# Recognition of an antitoxin domain by a minibinder

The target is the antitoxin Xre/MbcA/ParS-like toxin-binding domain-containing protein from Candidatus Woesearchaeota.

Target sequence: MEKEDIEHILKQHKKLLDKPRSCISEAEQGVLNKYNSLLNQIPKDIKDAMEGVIKEDNYVEWYYSPNEFLGKPPYESPKKEVMDTIHCIEWGIPS

Starting binder sequence: SPSSRQRRAMREFMRQRREIMRDYRRALREAERSGSPEAVRRVKEEFIRRMYALMYQFFGVRPPN

Predicted complex (target, then binder):
């Protein structure tokens, strides 16, 4: 999935959080499906490391959005750097 | 080894964290002297809010609540 497509999905998903399912169009359901696909693509070991550190409803936004420490989204970063970042978040001190 | 971006970001994060800690210690001493449990609670709540704002700025992590 292209970077611009991911950014679009994250933005559109935020707009859907307050909508009842009965009001979700077919196109909007496509956004929800792609969002769930992004969630399922997060490596299991990273998802396990995030448990108890990052709230589950923020996993996708965190993993696919840039942050100041990495300078790019976690999904574009080496796994070791992503794991180190999660460690820093958990303890509040960098490694 | 960490990139120069990561080292700069960590230095700035630690600098701002020290400032928050310093402000917290001062405010806590003042609240404790007042004898007001409500004042102590407000100081602790403000500290938590500032720390999570800093964590969001650097690491993209939202507060638990």
């Amino acid at each position: 999935m292209e970077k611009e497509d991911i950014e679009h999905i994250l933005k559109q998903h935020k707009k859907l959080l307050d909508k009842p399912r009965s009001c979700i169009s077919e196109a909007e359901q496509g956004v929800l499906n792609k969002y769930n696909s992004l969630l399922n693509q997060i490596p299991k070991d990273i998802k396990d490391a995030m448990e108890g550190v990052i709230k589950e409803d923020n996993y996708v936004e965190w993993y696919y959005s840039p942050n100041e420490f990495l300078g790019k989204p976690p999904y574009e970063s080496p796994k070791k750097e992503v794991m180190d970042t999660i460690h820093c978040i958990e303890w509040g001190i960098p490694s | 080894s960490p990139s120069s971006r990561q080292r700069r970001a960590m230095r700035e994060f630690m600098r701002q964290r020290r400032e928050i800690m310093r402000d917290y210690r001062r405010a806590l001493r003042e609240a404790e002297r007042s004898g007001s449990p409500e004042a102590v609670r407000r100081v602790k709540e403000e500290f938590i809010r500032r720390m999570y704002a800093l964590m969001y700025q650097f690491f993209g992590v939202r507060p638990p609540n």

Every structure and effect described here comes from computational prediction rather than measurement.

## The first helix and the C-terminal tail

In round 1, R5Y/Q6N/F58K/P63Y in the binder is predicted to be roughly binding-neutral. On the first helix, R5 forms a salt bridge and a hydrogen bond with target E68, whereas Y5 rests against target L70. The shorter N6 still touches target F69 but loses the hydrogen bond to target E81.

In exchange, K58 on the second helix makes its own salt bridge to target E68. Y63 in the tail hydrogen-bonds to the backbone of target V53 and meets target I93, where proline had no lasting partner. Gains and losses plausibly cancel, and the starting design remains the running best.

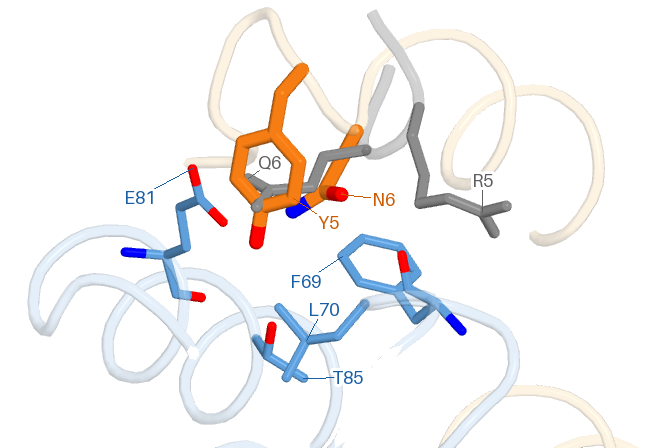
R5Y/Q6N near target F69, L70, E81 and T85, with the old binder overlaid on the new pose; old side chains are gray, new ones orange and target residues blue. In every panel, a dashed line is a polar contact in that particular model; the discussion ignores those that don't recur across predictions.

In round 2, R62E lowers predicted affinity sharply. Binder R62 lies against target N58 and pairs with target E61, although it is also near the positive target K14. Glutamate might suit that lysine but would face a like charge at E61. This repulsion is only a possible cause, since the variant cannot be placed reliably on the target. Arginine stays.

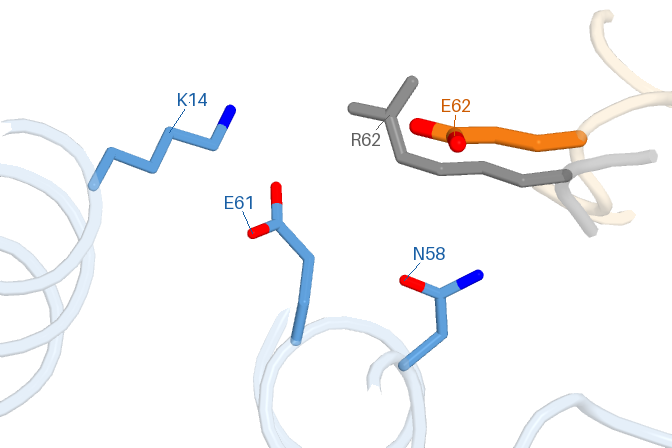
R62E beside target K14, N58 and E61.

If R18E is introduced, as in round 3, the predicted verdict for binding is severe impairment. R18, on the binder's first helix, has no persistent target partner, and the variant has no dependable docking geometry, so contacts do not explain the result. The change is dropped.

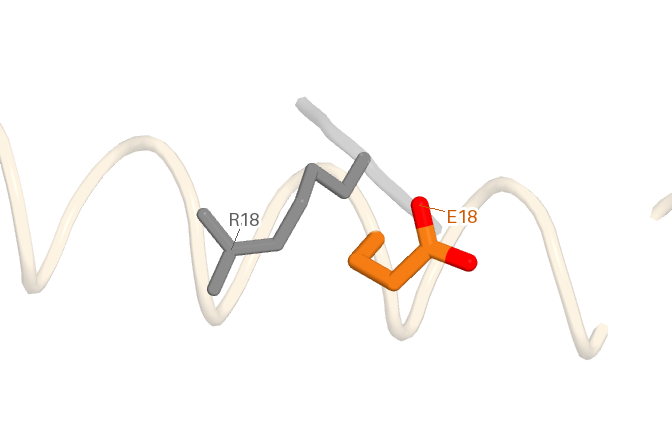
R18E, with no target residue close enough to be drawn.

## The end of the second helix and its neighbors

Given M10S/M55F/F58L/F59E in round 4, the variant is expected to fall far short of the running best. In the starting design, binder M10 touches target F69, binder M55 touches target I89, and binder F58 lies along target E68. Binder F59 sits among target F69, C88 and I89.

No trustworthy complex emerges for the variant, which is discarded. Putting a carboxylate into the largely nonpolar site of F59 is likely to be costly, because the charge must shed water with little in return. The other three changes may share the blame.

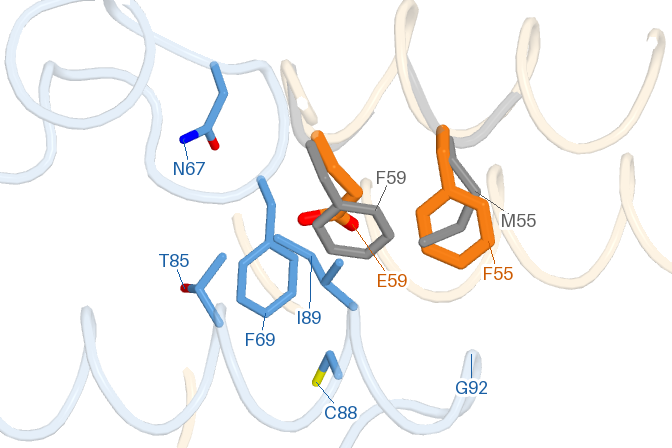
F59E/M55F overlaid on the earlier design's pose, near target F69, T85, C88 and I89.

Carrying R5Q/R17Y/F58M/R62L in round 5, the binder is predicted to bind far worse than the running best. The set removes the salt bridges from binder R5 to target E68 and from binder R62 to target E61. It also replaces the binder's F58 ring and its R17, which has no regular contact at this stage. Losing positive charge near the target's glutamates may matter, but the new arrangement is too uncertain to tell, and none of the changes is kept.

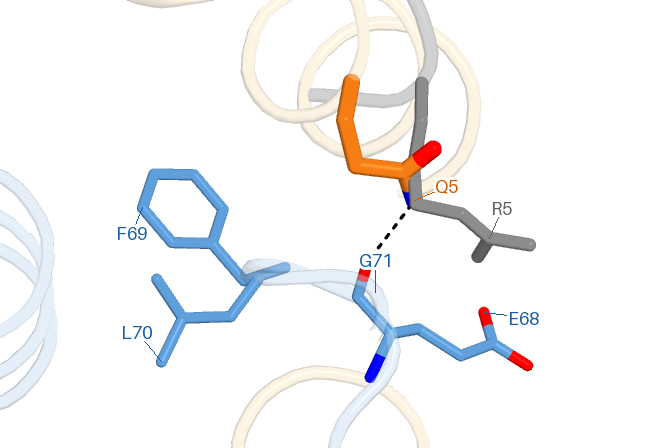
R5Q beside target E68, F69, L70 and G71.

In round 6, R17S/M55I/F58R/G60T is a large predicted loss for binding. Before the change, binder M55 meets target I89, the backbone of binder F58 hydrogen-bonds to the backbone of target E68 and F69, and binder G60 grazes target W62 and N67. Isoleucine and threonine branch close to the main chain and could disturb the end of the helix. With no reliable placement of the variant, this remains conjecture, and the starting design stands.

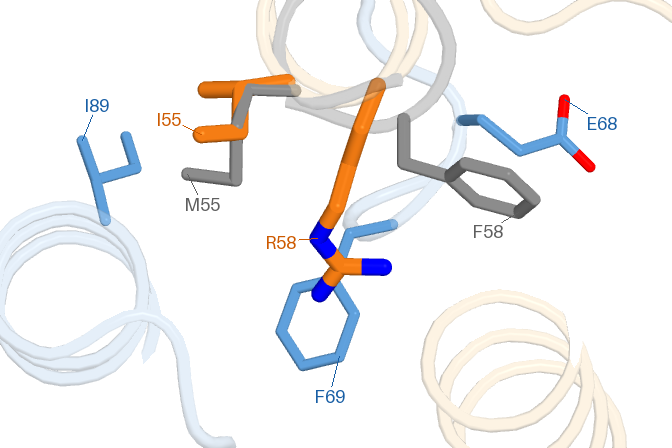
M55I/F58R overlaid on the earlier design's pose, near target E68, F69 and I89.

In round 7, G60N raises the binder's predicted affinity. Just past the second helix, glycine only brushes target W62 and N67, whereas asparagine supplies a side chain that settles against N67. The neighboring binder F59 also gains contact with target T85. A small polar amide seems to suit this polar edge of the site, and the variant becomes the running best.

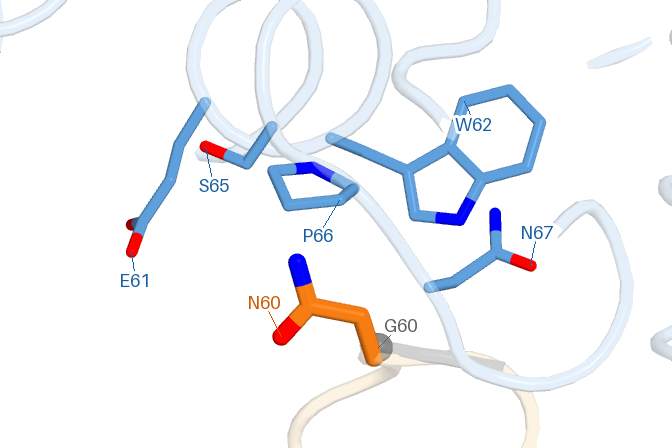
G60N among target E61, W62, S65, P66 and N67.

If R62P is introduced, as in round 8, the computed verdict for binding is essentially no change. Proline keeps the contact with target N58 and gives up the salt bridge to target E61. That bridge therefore appears dispensable here, which suggests that the trouble with R62E lies more in adding an acid than in removing arginine. The running best retains R62.

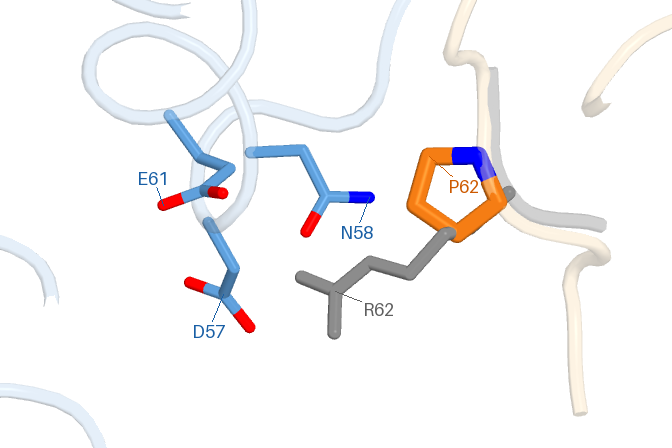
R62P beside target D57, N58 and E61.

## The target's C-terminal stretch and the patch around its F69

Given R17Q in round 9, the variant is expected to fall short of the running best in binding the target. Although binder R17 has no regular partner in the starting complex, in the running best it lies against target W91. The shorter, neutral glutamine does not hold that contact, and binder M14 loses touch with W91 too. Arginine's reach and flat, charged tip probably suit the tryptophan ring, and R17 stays.

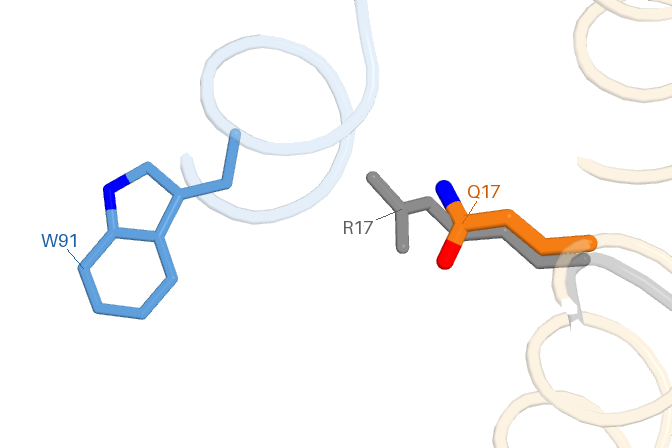
R17Q beside target W91.

Carrying P2F/F47Y in round 10, the binder is predicted to bind better than the running best. Neither original residue engages the target consistently. Near the binder's N-terminus, F2 now reaches target F69, while Y47 on the second helix makes glancing contact with target P94. The new aromatic contact is the more obvious explanation, but neither change is tested alone. Both are carried forward.

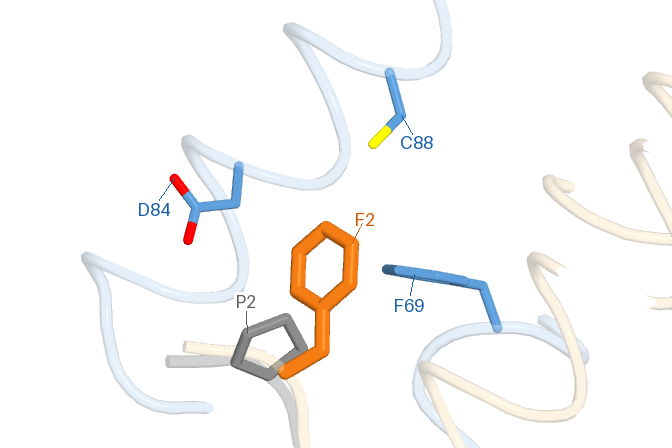
P2F near target F69, D84 and C88.

In round 11, M10L/M51A/M55L/R62P is a predicted gain for binding. Binder L10 keeps methionine's contacts with target F69 and C88, and the small A51 still meets target P94. Binder L55 adds target I93 to its contacts with target I89 and G92. Binder P62 rests against target N58, removing both the salt bridge to target E61 and a positive charge near target K14.

Elsewhere, binder F2 reaches target E81, and binder R5 trades its salt bridge with target E68 for hydrogen bonds to the backbone of target F69 and L70. Less flexible residues may cover the same surface at a lower cost in ordering, though no single change can take the credit. All four enter the running best.

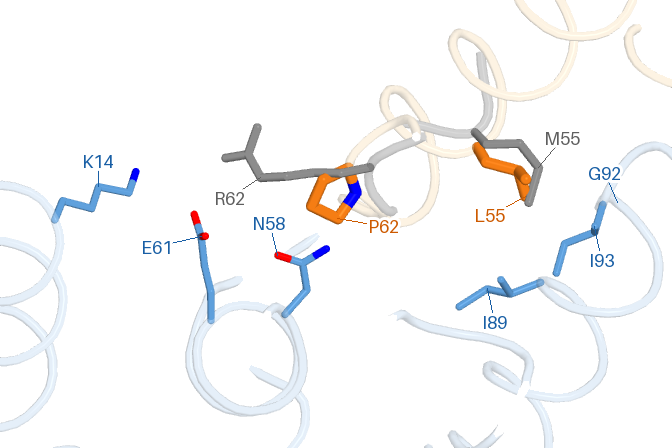
M55L/R62P with target K14, N58, E61, I89, G92 and I93.

In round 12, F2P/S36D/Y47F/P63F lowers modelled affinity. Binder F2 by now touches target F69, E81, D84 and C88, and proline holds none of these contacts. Binder L10 also parts from target F69. Either ring at binder position 47 meets target P94, while positions 36 and 63 have no stable partner before or after. The contacts point toward the loss of F2 without isolating it, and the set is rejected.

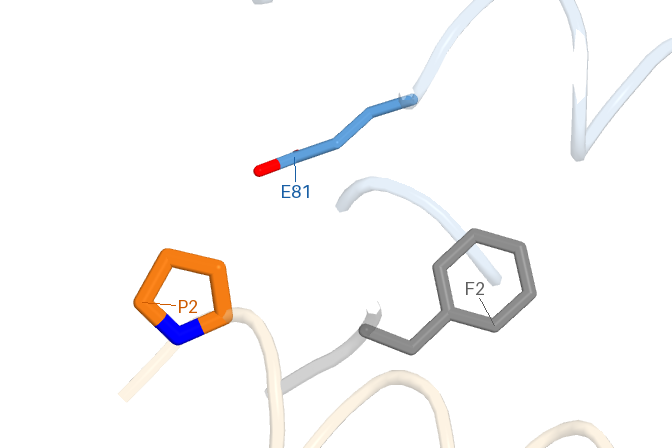
F2P near target E81, with the old binder overlaid on the new pose.

If R17S/N60G is introduced, as in round 13, the expected verdict for binding is impairment. Serine still touches target W91 but lacks arginine's hydrogen bond to the backbone of target G92. Glycine reduces the contact with target N67 to a light touch. Both losses may contribute, in keeping with rounds 7 and 9, and the binder keeps R17 and N60.

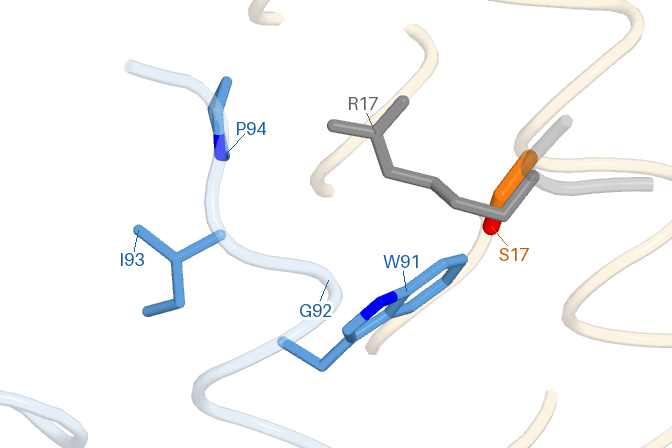
R17S beside target W91, G92, I93 and P94.

## The center of the interface

Given F2Y/R5Q/R18F/F59R in round 14, the variant is expected to bind far less well than the running best. The changes affect the broad contact made by binder F2, the hydrogen bonds from binder R5 to the target backbone, and binder R18, which only skims target W91. They also put a charge where binder F59 nestles among target F69, T85, C88 and I89.

The variant finds no convincing position on the target and is set aside. As in round 4, a charge at binder position 59 is a reasonable suspect, though it again comes with other changes.

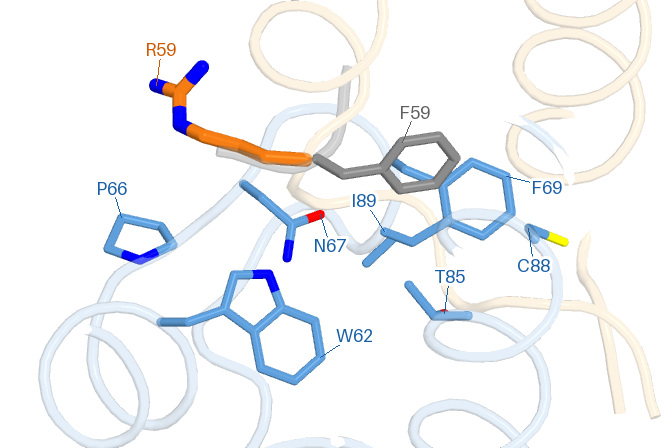
F59R overlaid on the earlier design's pose, near target W62, F69, T85, C88 and I89.

Carrying S1M/L55I in round 15, the binder is predicted to bind much like the running best. Its first residue hardly meets the target in either form. Binder I55 keeps target G92 and I93 but loses target I89, while binder F13, Y52 and V61 gain contacts with target G92, I93 and I54, respectively. These shifts may offset one another, and they suggest that isoleucine at 55 need not explain round 6. The running best is unchanged.

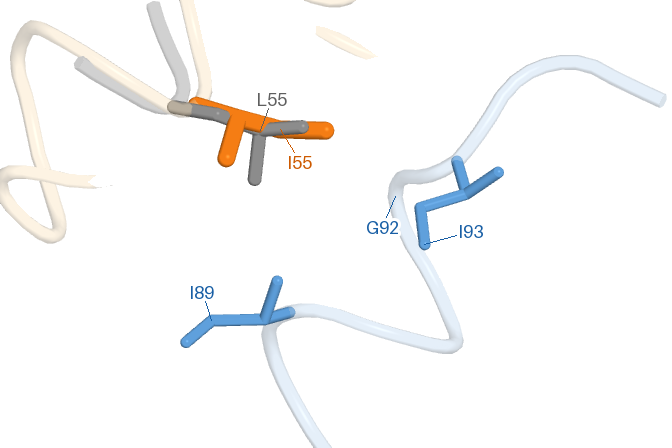
L55I beside target I89, G92 and I93.

In round 16, L10I is about binding-neutral in the prediction. Both isomers touch target F69 and C88. Some hydrogen bonds disappear, including that from binder Q6 to target E81, while binder N60 gains one to the backbone of target P66. The site appears to accept either aliphatic shape, and leucine stays.

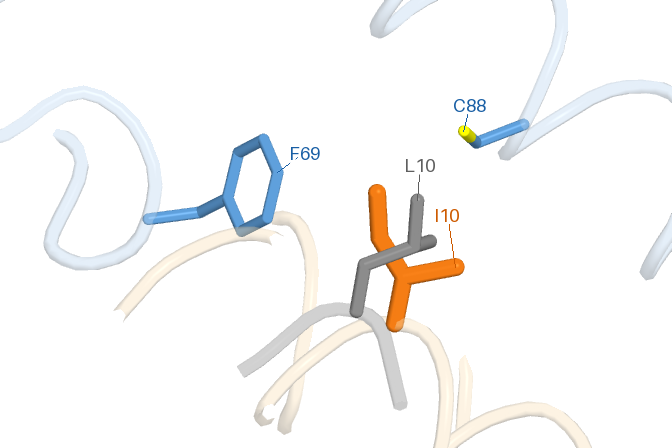
L10I beside target F69 and C88.

## The interface as a whole

The best design overall comes from round 11. It carries P2F/M10L/F47Y/M51A/M55L/G60N/R62P and is predicted, with a confidently modelled interface, to bind far better than the start.

Final binder sequence: SFSSRQRRALREFMRQRREIMRDYRRALREAERSGSPEAVRRVKEEYIRRAYALLYQFFNVPPPN

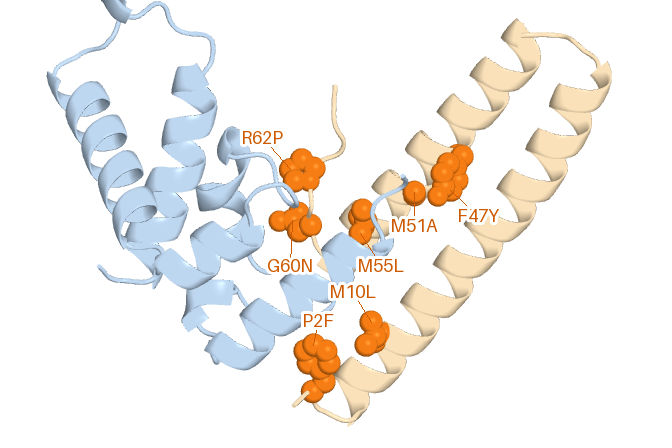
The final complex, with the target pale blue, the binder pale orange and side chains that differ from the start as orange spheres.

The predictions favor nonpolar cover for target F69, C88 and I89: phenylalanine at binder positions 2 and 59, with leucine or isoleucine at 10 and 55. Binder Y47, I48, A51 and Y52 extend that cover to target P94. Most of these preferences are inferred from contacts and grouped changes. Single changes give firmer support to arginine at binder position 17, beside target W91 and G92, and to asparagine at 60, against target N67. Binder R5 and the main chain of binder F58 supply hydrogen bonds to the target loop from E68 to L70, while binder position 62 accepts proline or arginine.

The predictions argue against glutamate at binder position 18 or 62, a shorter side chain at 17, and glycine at 60. With less certainty, they also disfavor removing the ring at position 2 or placing either charge at 59.